The target is the Mth938 domain-containing protein from Cyclophyllidea.

Target sequence: MHASSHFYYPNLFYLLNHTVWSKESKRVTRLVCRQMTSPKILKMSWGSISLEKIGEDGKAVKGEEVVYRDAKVWPGGSCGWDWNKGGTSHWGGITREDVEDLKEKGAEVVVLTRGQWAFLHVPPEVVKELEALNFKVIVERTAPAMETYNKLVTEGHRVAGLFHTTC

Starting nanobody (VHH), numbered sequentially along the chain, as is the target: QVQLQESGGGLVQPGGSLRLSCAASGSGVSDFNLGWYRQAPGKQRELVAAIGHKGDTFYADSVKGRFTISRDNAKNTVYLQMNSLKPEDTAVYYCTAFDHRRSTRYWGQGTQVTVSS

Predicted structure:
């Protein structure tokens, strides 16, 4: 959990017991109480992953999905995972840049995938960096990682992850 | 114990072709995901091509359209057909196999490919 100025303060998510506060405090309180939901993975195949679309209220939009080749996911959203941006390669593996923007998304668990055929390296230093920030880090091949991720989301955990759907 | 042995490397002129083979012993390969890495002098290894046990394939952008990976499960062998070779393809090529049932990866010893005029 980060020591930044707030959104992330994990499990420090207030139960605001109606202390004296302004309209802005009420608005912030309501946003915190509507905590962002991690999207469930709906389907995965070679080179494709679909997830629940998360609406502006931080909740899944019934009947809608988003689809990527590779995905970043977090509580409240998802996007395509661009390996060029992070300098990612199969041998060099997941980079610090790949995980940097997941650190401030309110997750407590980070799922890192090795690809369907375990060609994607997950460097121990990336894992240790996340663990030093008090994330629970799970490293698995992509198919079992999808099952683990969805189980954690269903159990109400705030989960982020990187899903590589090919090798 | 699975062992992988590459063959077919050598010296070839730019524009030429080579076919690499990798024979497995100690186990059949039908359940393995197979691949080829290469490592040029002073560089990290890079994944060149891979083929899954269900036949899906992967190619690095630098080799798409020039290289073809294939497998012959009856011979416990994976192949890399390398066409239109360029000097930048010069590297040691390594065979790798991933047994997804045991979550175990095996490596070959490598075979040298040199593309030079």
């Amino acid at each position: 959990m980060h020591a930044s100025s707030h959104f992330y303060y994990p499990n420090l998510f207030y139960l605001l017991n109606h202390t004296v506060w302004s309209k802005e405090s009420k608005r912030v309180t309501r946003l915190v109480c509507r905590q962002m939901t991690s999207p469930k993975i709906l389907k995965m195949s070679w080179g494709s992953i679909s997830l629940e679309k998360i609406g502006e209220d931080g909740k899944a939009v019934k009947g809608e999905e988003v689809v990527y080749r590779d995905a970043k996911v977090w509580p409240g959203g998802s996007c395509g995972w661009d390996w060029n941006k992070g300098g990612t390669s199969h041998w060099g593996g997941i980079t610090r840049e790949d995980v940097e923007d997941l650190k401030e998304k309110g997750a407590e668990v980070v799922v890192l995938t090795r690809g369907q055929w375990a060609f994607l390296h997950v460097p121990p230093e990336v894992v240790k960096e996340l663990e030093a920030l008090n994330f629970k880090v799970i490293v698995e091949r992509t198919a079992p990682a999808m099952e683990t991720y969805n189980k954690l989301v269903t159990e109400g955990h705030r989960v982020a992850g990187l899903f590589h759907t090919t090798c | 114990q699975v062992q992988l042995q590459e063959s077919g490397g050598g010296l070839v002129q730019p524009g030429g072709s080579l076919r690499l083979s990798c024979a497995a012993s100690g186990s059949g390969v039908s359940d393995f995901n197979l691949g080829w890495y290469r490592q040029a002098p002073g560089k990290q290894r890079e994944l060149v091509a891979a083929i899954g046990h269900k036949g899906d394939t992967f190619y690095a952008d630098s080799v798409k359209g020039r290289f073809t990976i294939s497998r012959d499960n009856a011979k416990n062998t994976v192949y890399l057909q390398m066409n239109s070779l360029k000097p930048e393809d010069t590297a040691v090529y390594y065979c790798t196999a991933f047994d997804h049932r045991r979550s175990t990866r095996y490596w070959g010893q490598g075979t040298q490919v040199t593309v030079s005029s």

All structures and effects described here are model predictions, and none has been checked by experiment.

## Mutant 1: A50G

In the model, A50G appears to impair binding to the target. A50 sits in the binder's CDR2, where its methyl group rests against two aromatic residues of the target, W117 and F119. Glycine has no side chain and only grazes them.

The likely cost is a small gap where there was close nonpolar contact, although glycine may also loosen the backbone. Even one methyl group can matter when it lies between large rings. The starting design remains the baseline, the best design so far and the one on which the next mutant is built.

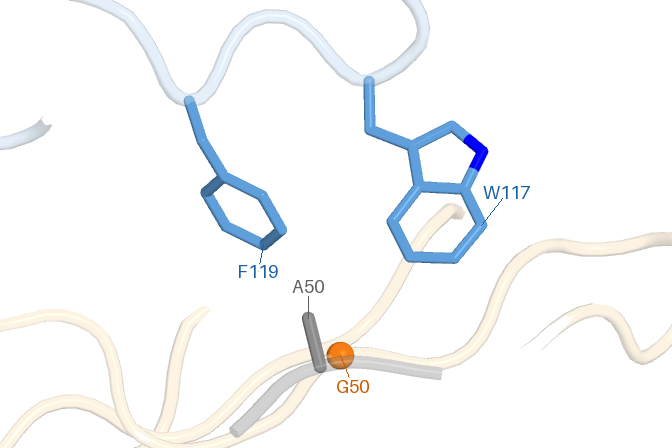
A50G beside target residues W117 and F119, with the old side chain in gray, the new one in orange and the target's residues in blue. Only one of the repeated predictions is pictured each time, with dashes for its possible hydrogen bonds; some don't hold up in repeat predictions, and the text doesn't count them.

## Mutant 2: G52R

Predicted binding after G52R is far worse than that of the baseline. G52, also in CDR2, lies at the edge of contact with the target's W117. With arginine here, the model cannot settle on a convincing arrangement of the complex, so there are no new contacts to interpret.

One reasonable inference is that a long, charged side chain has no room so close to W117. Another is that the loop needs the backbone freedom of glycine. G52 stays.

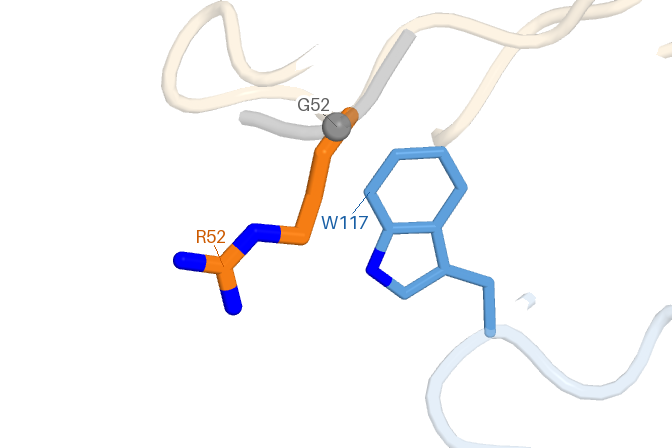
G52R shown with the target's W117.

## Mutant 3: F58W

With F58W in place, the target is predicted to be engaged better than by the baseline. In CDR2, F58 lies against the target's H90 and C167, and tryptophan keeps both partners. Elsewhere, the binder's D56 loses contact with the target's W46, and the binder's F98 with the target's W117.

The gain therefore does not come from reaching more residues. More probably, the larger indole ring covers the same patch more fully, since a histidine ring and a cysteine sulfur both sit well against an aromatic face. F58W joins the baseline.

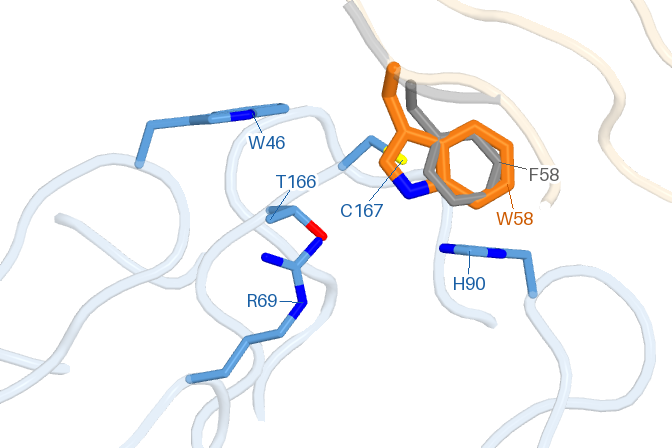
F58W among target residues W46, R69, H90, T166 and C167.

## Mutant 4: F98Y

The binder with F98Y should, by prediction, bind the target more avidly than the baseline. F98 in CDR3 touches the target's A118 and R141, and tyrosine touches the same pair.

The substitution keeps the ring and adds a hydroxyl. That may suit a site bordered by arginine, where the ring can lie along the side chain while its polar tip faces water or charged groups. No new hydrogen bond is seen, however, so the contacts leave the reason open. The baseline now carries F58W and F98Y.

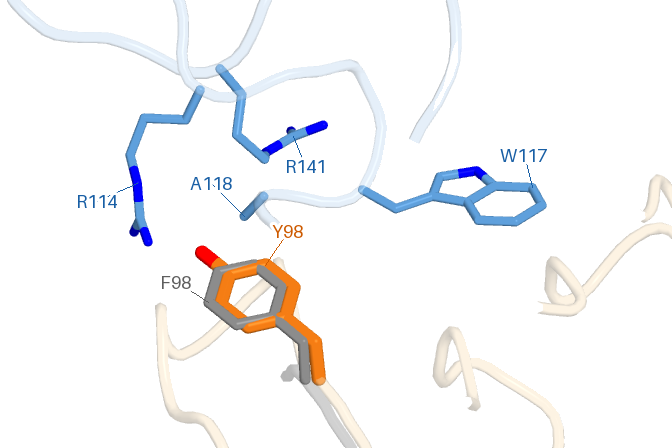
F98Y with target residues R114, W117, A118 and R141.

## Mutant 5: R105S

My guess from the model is that R105S leaves binding about unchanged. R105 in CDR3 forms hydrogen bonds to the backbone of the target's W117 and A118 and leans against its F119. Serine makes no lasting contact with the target.

The lost contacts would suggest a penalty, yet none is evident. Perhaps the cost of immobilizing a flexible arginine and stripping away its water cancels what it earns. A residue can look well connected and still contribute little overall. With no gain from serine, the baseline keeps R105.

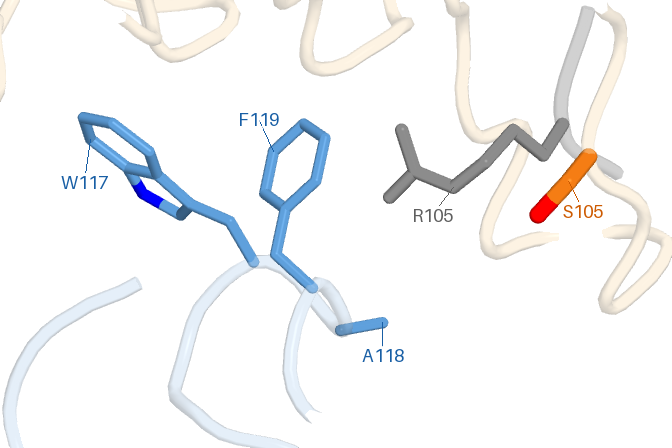
R105S next to target residues W117, A118 and F119.

## Mutant 6: T96A

T96A appears to impair predicted binding. T96 in CDR3 presses against the target's F119, which the shorter alanine scarcely reaches. The binder's R105 also loses its contact with F119 and its hydrogen bond to the target's W117 backbone.

Since removing the R105 side chain is tolerated, the loss at position 96 itself is the likelier cause. As with A50G, trimming a small residue beside F119 seems to leave the ring less well supported. T96 is retained.

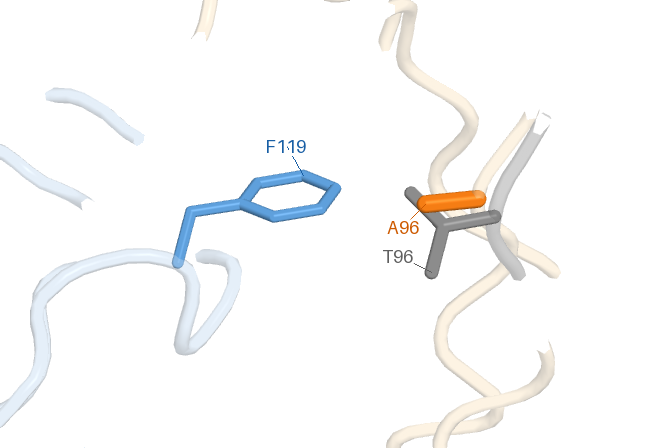
T96A and the target's F119.

## Mutant 7: D56N

Modelled binding after D56N is on par with that of the baseline. D56 in CDR2 rests against the target's W117, and asparagine does the same.

These side chains have nearly the same shape but differ in charge, which makes the comparison useful. It suggests that the contact with W117 does not depend on a negative charge. The substitution is not carried forward.

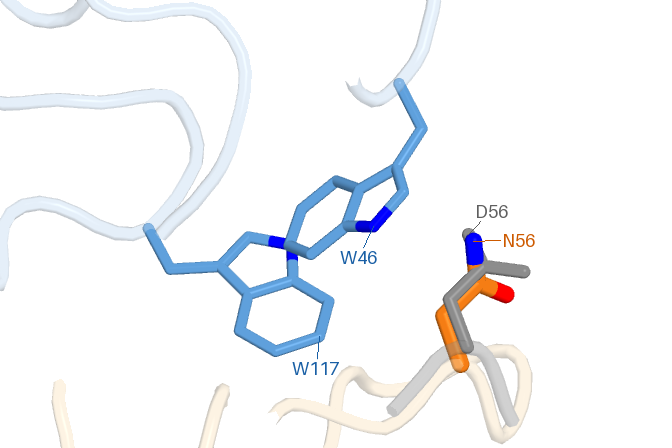
D56N near target residues W46 and W117.

## Mutant 8: I51L

With I51L in place, the modelled target is engaged about as well as by the baseline. Both isoleucine and leucine at this CDR2 position only brush the target's W117. Elsewhere, the binder's framework residue Y37 regains a hydrogen bond to the target's F119 backbone that is also present in the starting design, with no evident benefit.

Position 51 usually points into a nanobody's own core, so exchanging similar hydrophobic residues plausibly changes little at the interface. The baseline keeps I51.

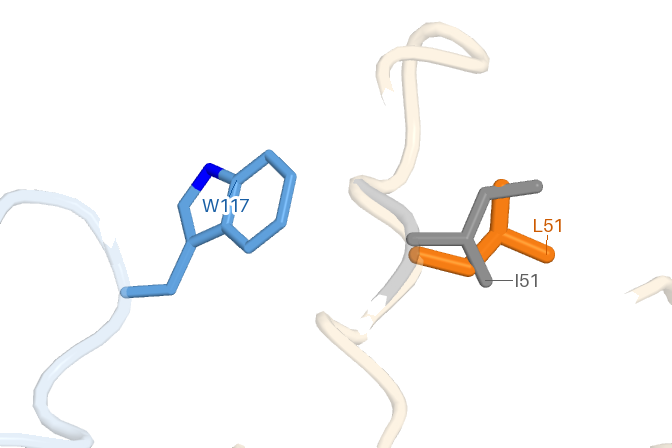
I51L shown with the target's W117.

## Mutant 9: G35A

The binder with G35A is expected to bind far less avidly than the baseline. G35 in CDR1 makes only marginal contact with the target's F119, whereas alanine's methyl group meets the ring directly. At the same time, the binder's L47 loses contact with F119, and its R105 loses the hydrogen bond to the target's W117 backbone.

A new contact is not necessarily a helpful one. Glycine probably leaves the space that F119 occupies, and a methyl group may push the ring out of its preferred position. G35 is kept.

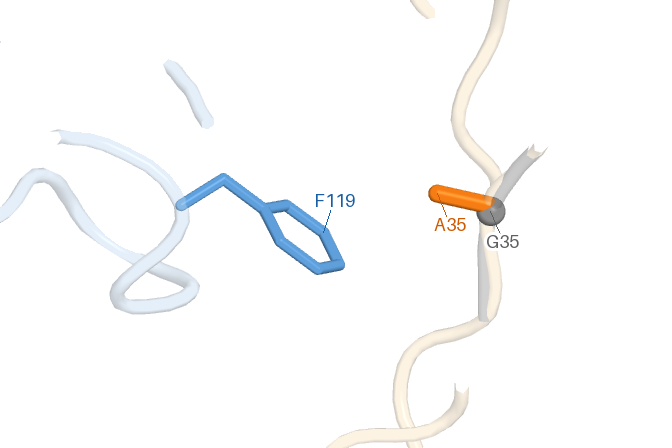
G35A beside the target's F119.

## Mutant 10: N33T

My guess, going by the prediction, is that N33T leaves binding much as it is. N33 in CDR1 lies against the target's W117. Threonine preserves that contact and also reaches the target's F119, while the binder's W58 picks up the target's W46.

These extra contacts bring no clear advantage. The position seems to accept either small polar side chain, with no special need for the amide of asparagine. N33 remains in the baseline.

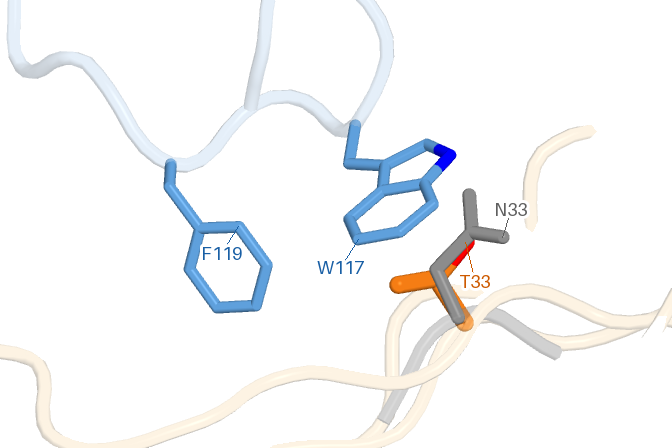
N33T with target residues W117 and F119.

## Mutant 11: T57W

T57W appears to have essentially no effect on computed binding. T57 in CDR2 is only just in touch with the target's W46 and W117. In the mutant, residue 57 hydrogen bonds to W46 through its own backbone, and the binder's Y98 gains contact with W117.

A backbone hydrogen bond makes no direct use of the new indole ring, which probably points away from the target. That would explain why tryptophan is predicted to help at position 58 but not next door. T57W is set aside.

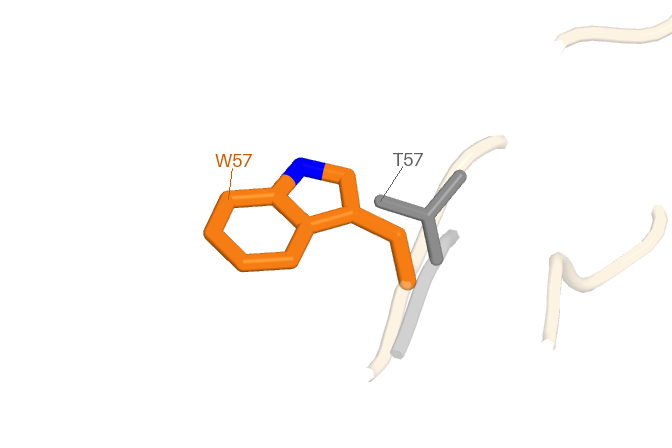
Close-up of T57W, with no target residue near enough to be drawn.

## Mutant 12: L34I

Binding after L34I is predicted to match that of the baseline. L34 in CDR1 has only a glancing contact with the target's F119, as does isoleucine.

Like position 51, this one normally faces the nanobody's interior. Moving a branch within the side chain probably makes little difference to the surface that the target meets. L34 stays.

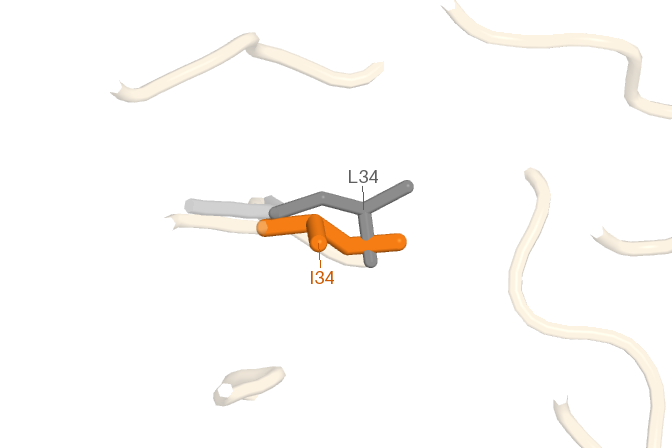
Close-up of L34I, where no target residue lies close enough to show.

## Mutant 13: G35P

With G35P in place, the target is predicted to be engaged far worse than by the baseline. Proline bears directly on the target's F119, which glycine only skims, and the surrounding contacts rearrange. The binder's Y37 and A50 lose F119, and its D56 loses the target's W117. Meanwhile, the binder's W58 gains the target's T166, and its Y98 gains W117 and F119.

Alanine and proline both add bulk here, and both separate F119 from some of its usual partners, so crowding is the simplest shared explanation. Proline may also distort the strand, because it restricts the backbone and lacks an amide hydrogen. The baseline keeps glycine.

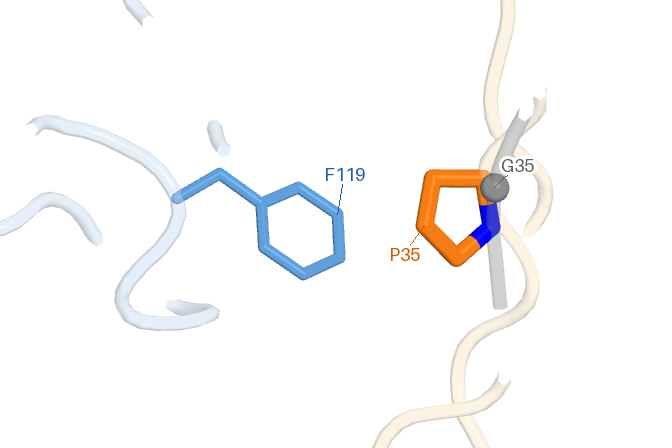
G35P next to the target's F119.

## Mutant 14: L34M

The binder with L34M is expected to bind about as avidly as the baseline. Methionine, like leucine, remains on the fringe of the target's F119.

Leucine, isoleucine and the more flexible methionine all behave alike here, consistent with a position that supports the fold and has little direct role in recognition. The baseline is unchanged.

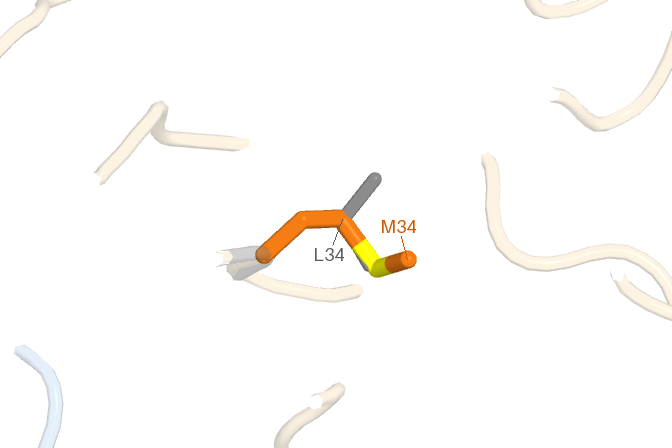
Close-up of L34M, with no target residue within drawing range.

## Mutant 15: S103D

My guess from the model is that S103D strengthens binding. S103 in CDR3 has no consistent partner on the target, but aspartate forms a salt bridge with the target's R114. The binder's Y98 also gains contact with the target's W117.

This part of the target presents two arginines, R114 and R141, so a negative charge is a natural complement. The Y98 contact also appears with T57W, without benefit, which makes the salt bridge the likelier source of the gain. S103D joins F58W and F98Y in the baseline.

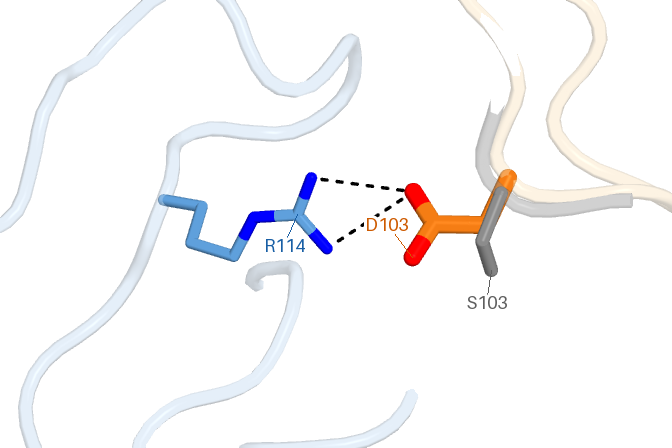
S103D and the target's R114.

## Mutant 16: Y98R

Y98R appears to impair binding in the model. Y98 lies against the target's W117, A118 and R141, whereas arginine only grazes W117, A118 and F119. The binder's R105 loses its contact with F119 and its hydrogen bond to the W117 backbone, and the binder's K64 comes near the like-charged R69 of the target. There are also additions: the binder's W58 reaches the target's T166, and the backbone of its H100 hydrogen bonds to R141.

Arginine removes an aromatic face and brings positive charge to an already positive region, and either could explain the result. Of the three residues tried here, the predictions favor tyrosine, then phenylalanine as the other aromatic option. Y98 is retained.

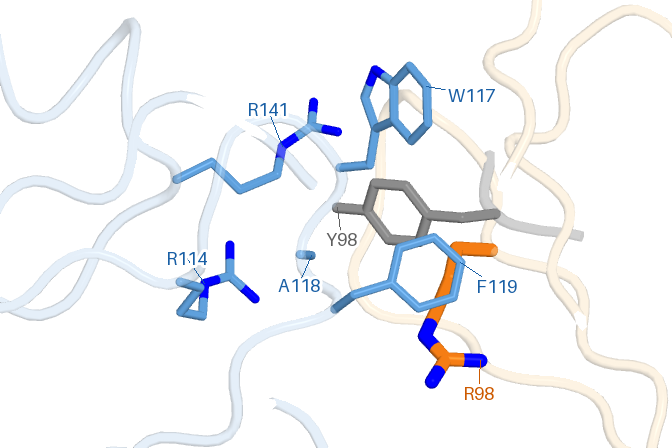
Y98R among target residues R114, W117, A118, F119 and R141.

## Mutant 17: L34I

Predicted binding after L34I, now tried on the baseline containing S103D, is on par with that baseline. Leucine and isoleucine again make only faint contact with the target's F119. The new salt bridge in CDR3 does not seem to alter the tolerance of this CDR1 position, and L34 is kept.

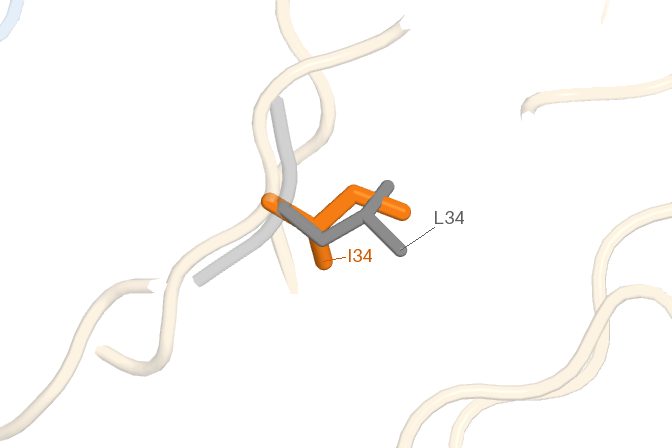
Close-up of L34I in the binder carrying S103D, with no target residue near enough to appear.

## What the target wants from a binder

The best design overall carries F58W, F98Y and S103D. It is predicted to bind far better than the starting design, and its interface is modelled with confidence.

Final sequence: QVQLQESGGGLVQPGGSLRLSCAASGSGVSDFNLGWYRQAPGKQRELVAAIGHKGDTWYADSVKGRFTISRDNAKNTVYLQMNSLKPEDTAVYYCTAYDHRRDTRYWGQGTQVTVSS

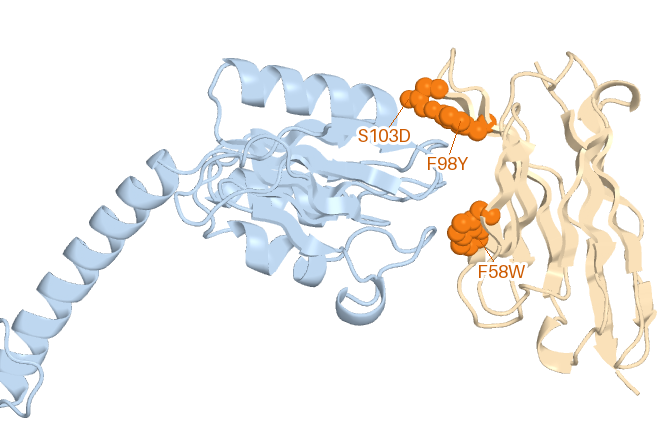
The whole final complex, with the target in pale blue, the binder in pale orange and the side chains that differ from the start as orange spheres.

The site is made of target loops rich in aromatic residues, and the predictions favor a close fit around W117 and F119. On the binder, that means glycine at 35 to leave room, with alanine at 50 and threonine at 96 to support the rings. Binder framework residues also take part: Y37, Q44, R45 and W107 meet the target's W91, L47 meets its H90, and Y37 and L47 flank its F119. None of these framework residues is varied, so their preferences remain unknown.

Around this center, the predictions favor a large aromatic residue at binder position 58 against the target's H90 and C167, tyrosine at 98 against its W117, A118 and R141, and a negative charge at 103 opposite its R114. Binder positions 33, 34, 51, 56, 57 and 105 tolerate the substitutions tried without clear gain.

The predictions argue against adding bulk at binder position 35, replacing G52 with arginine, trimming A50 or T96, and exchanging the ring at 98 for a positive charge. They favor snug packing and complementary charge over simply making more contacts.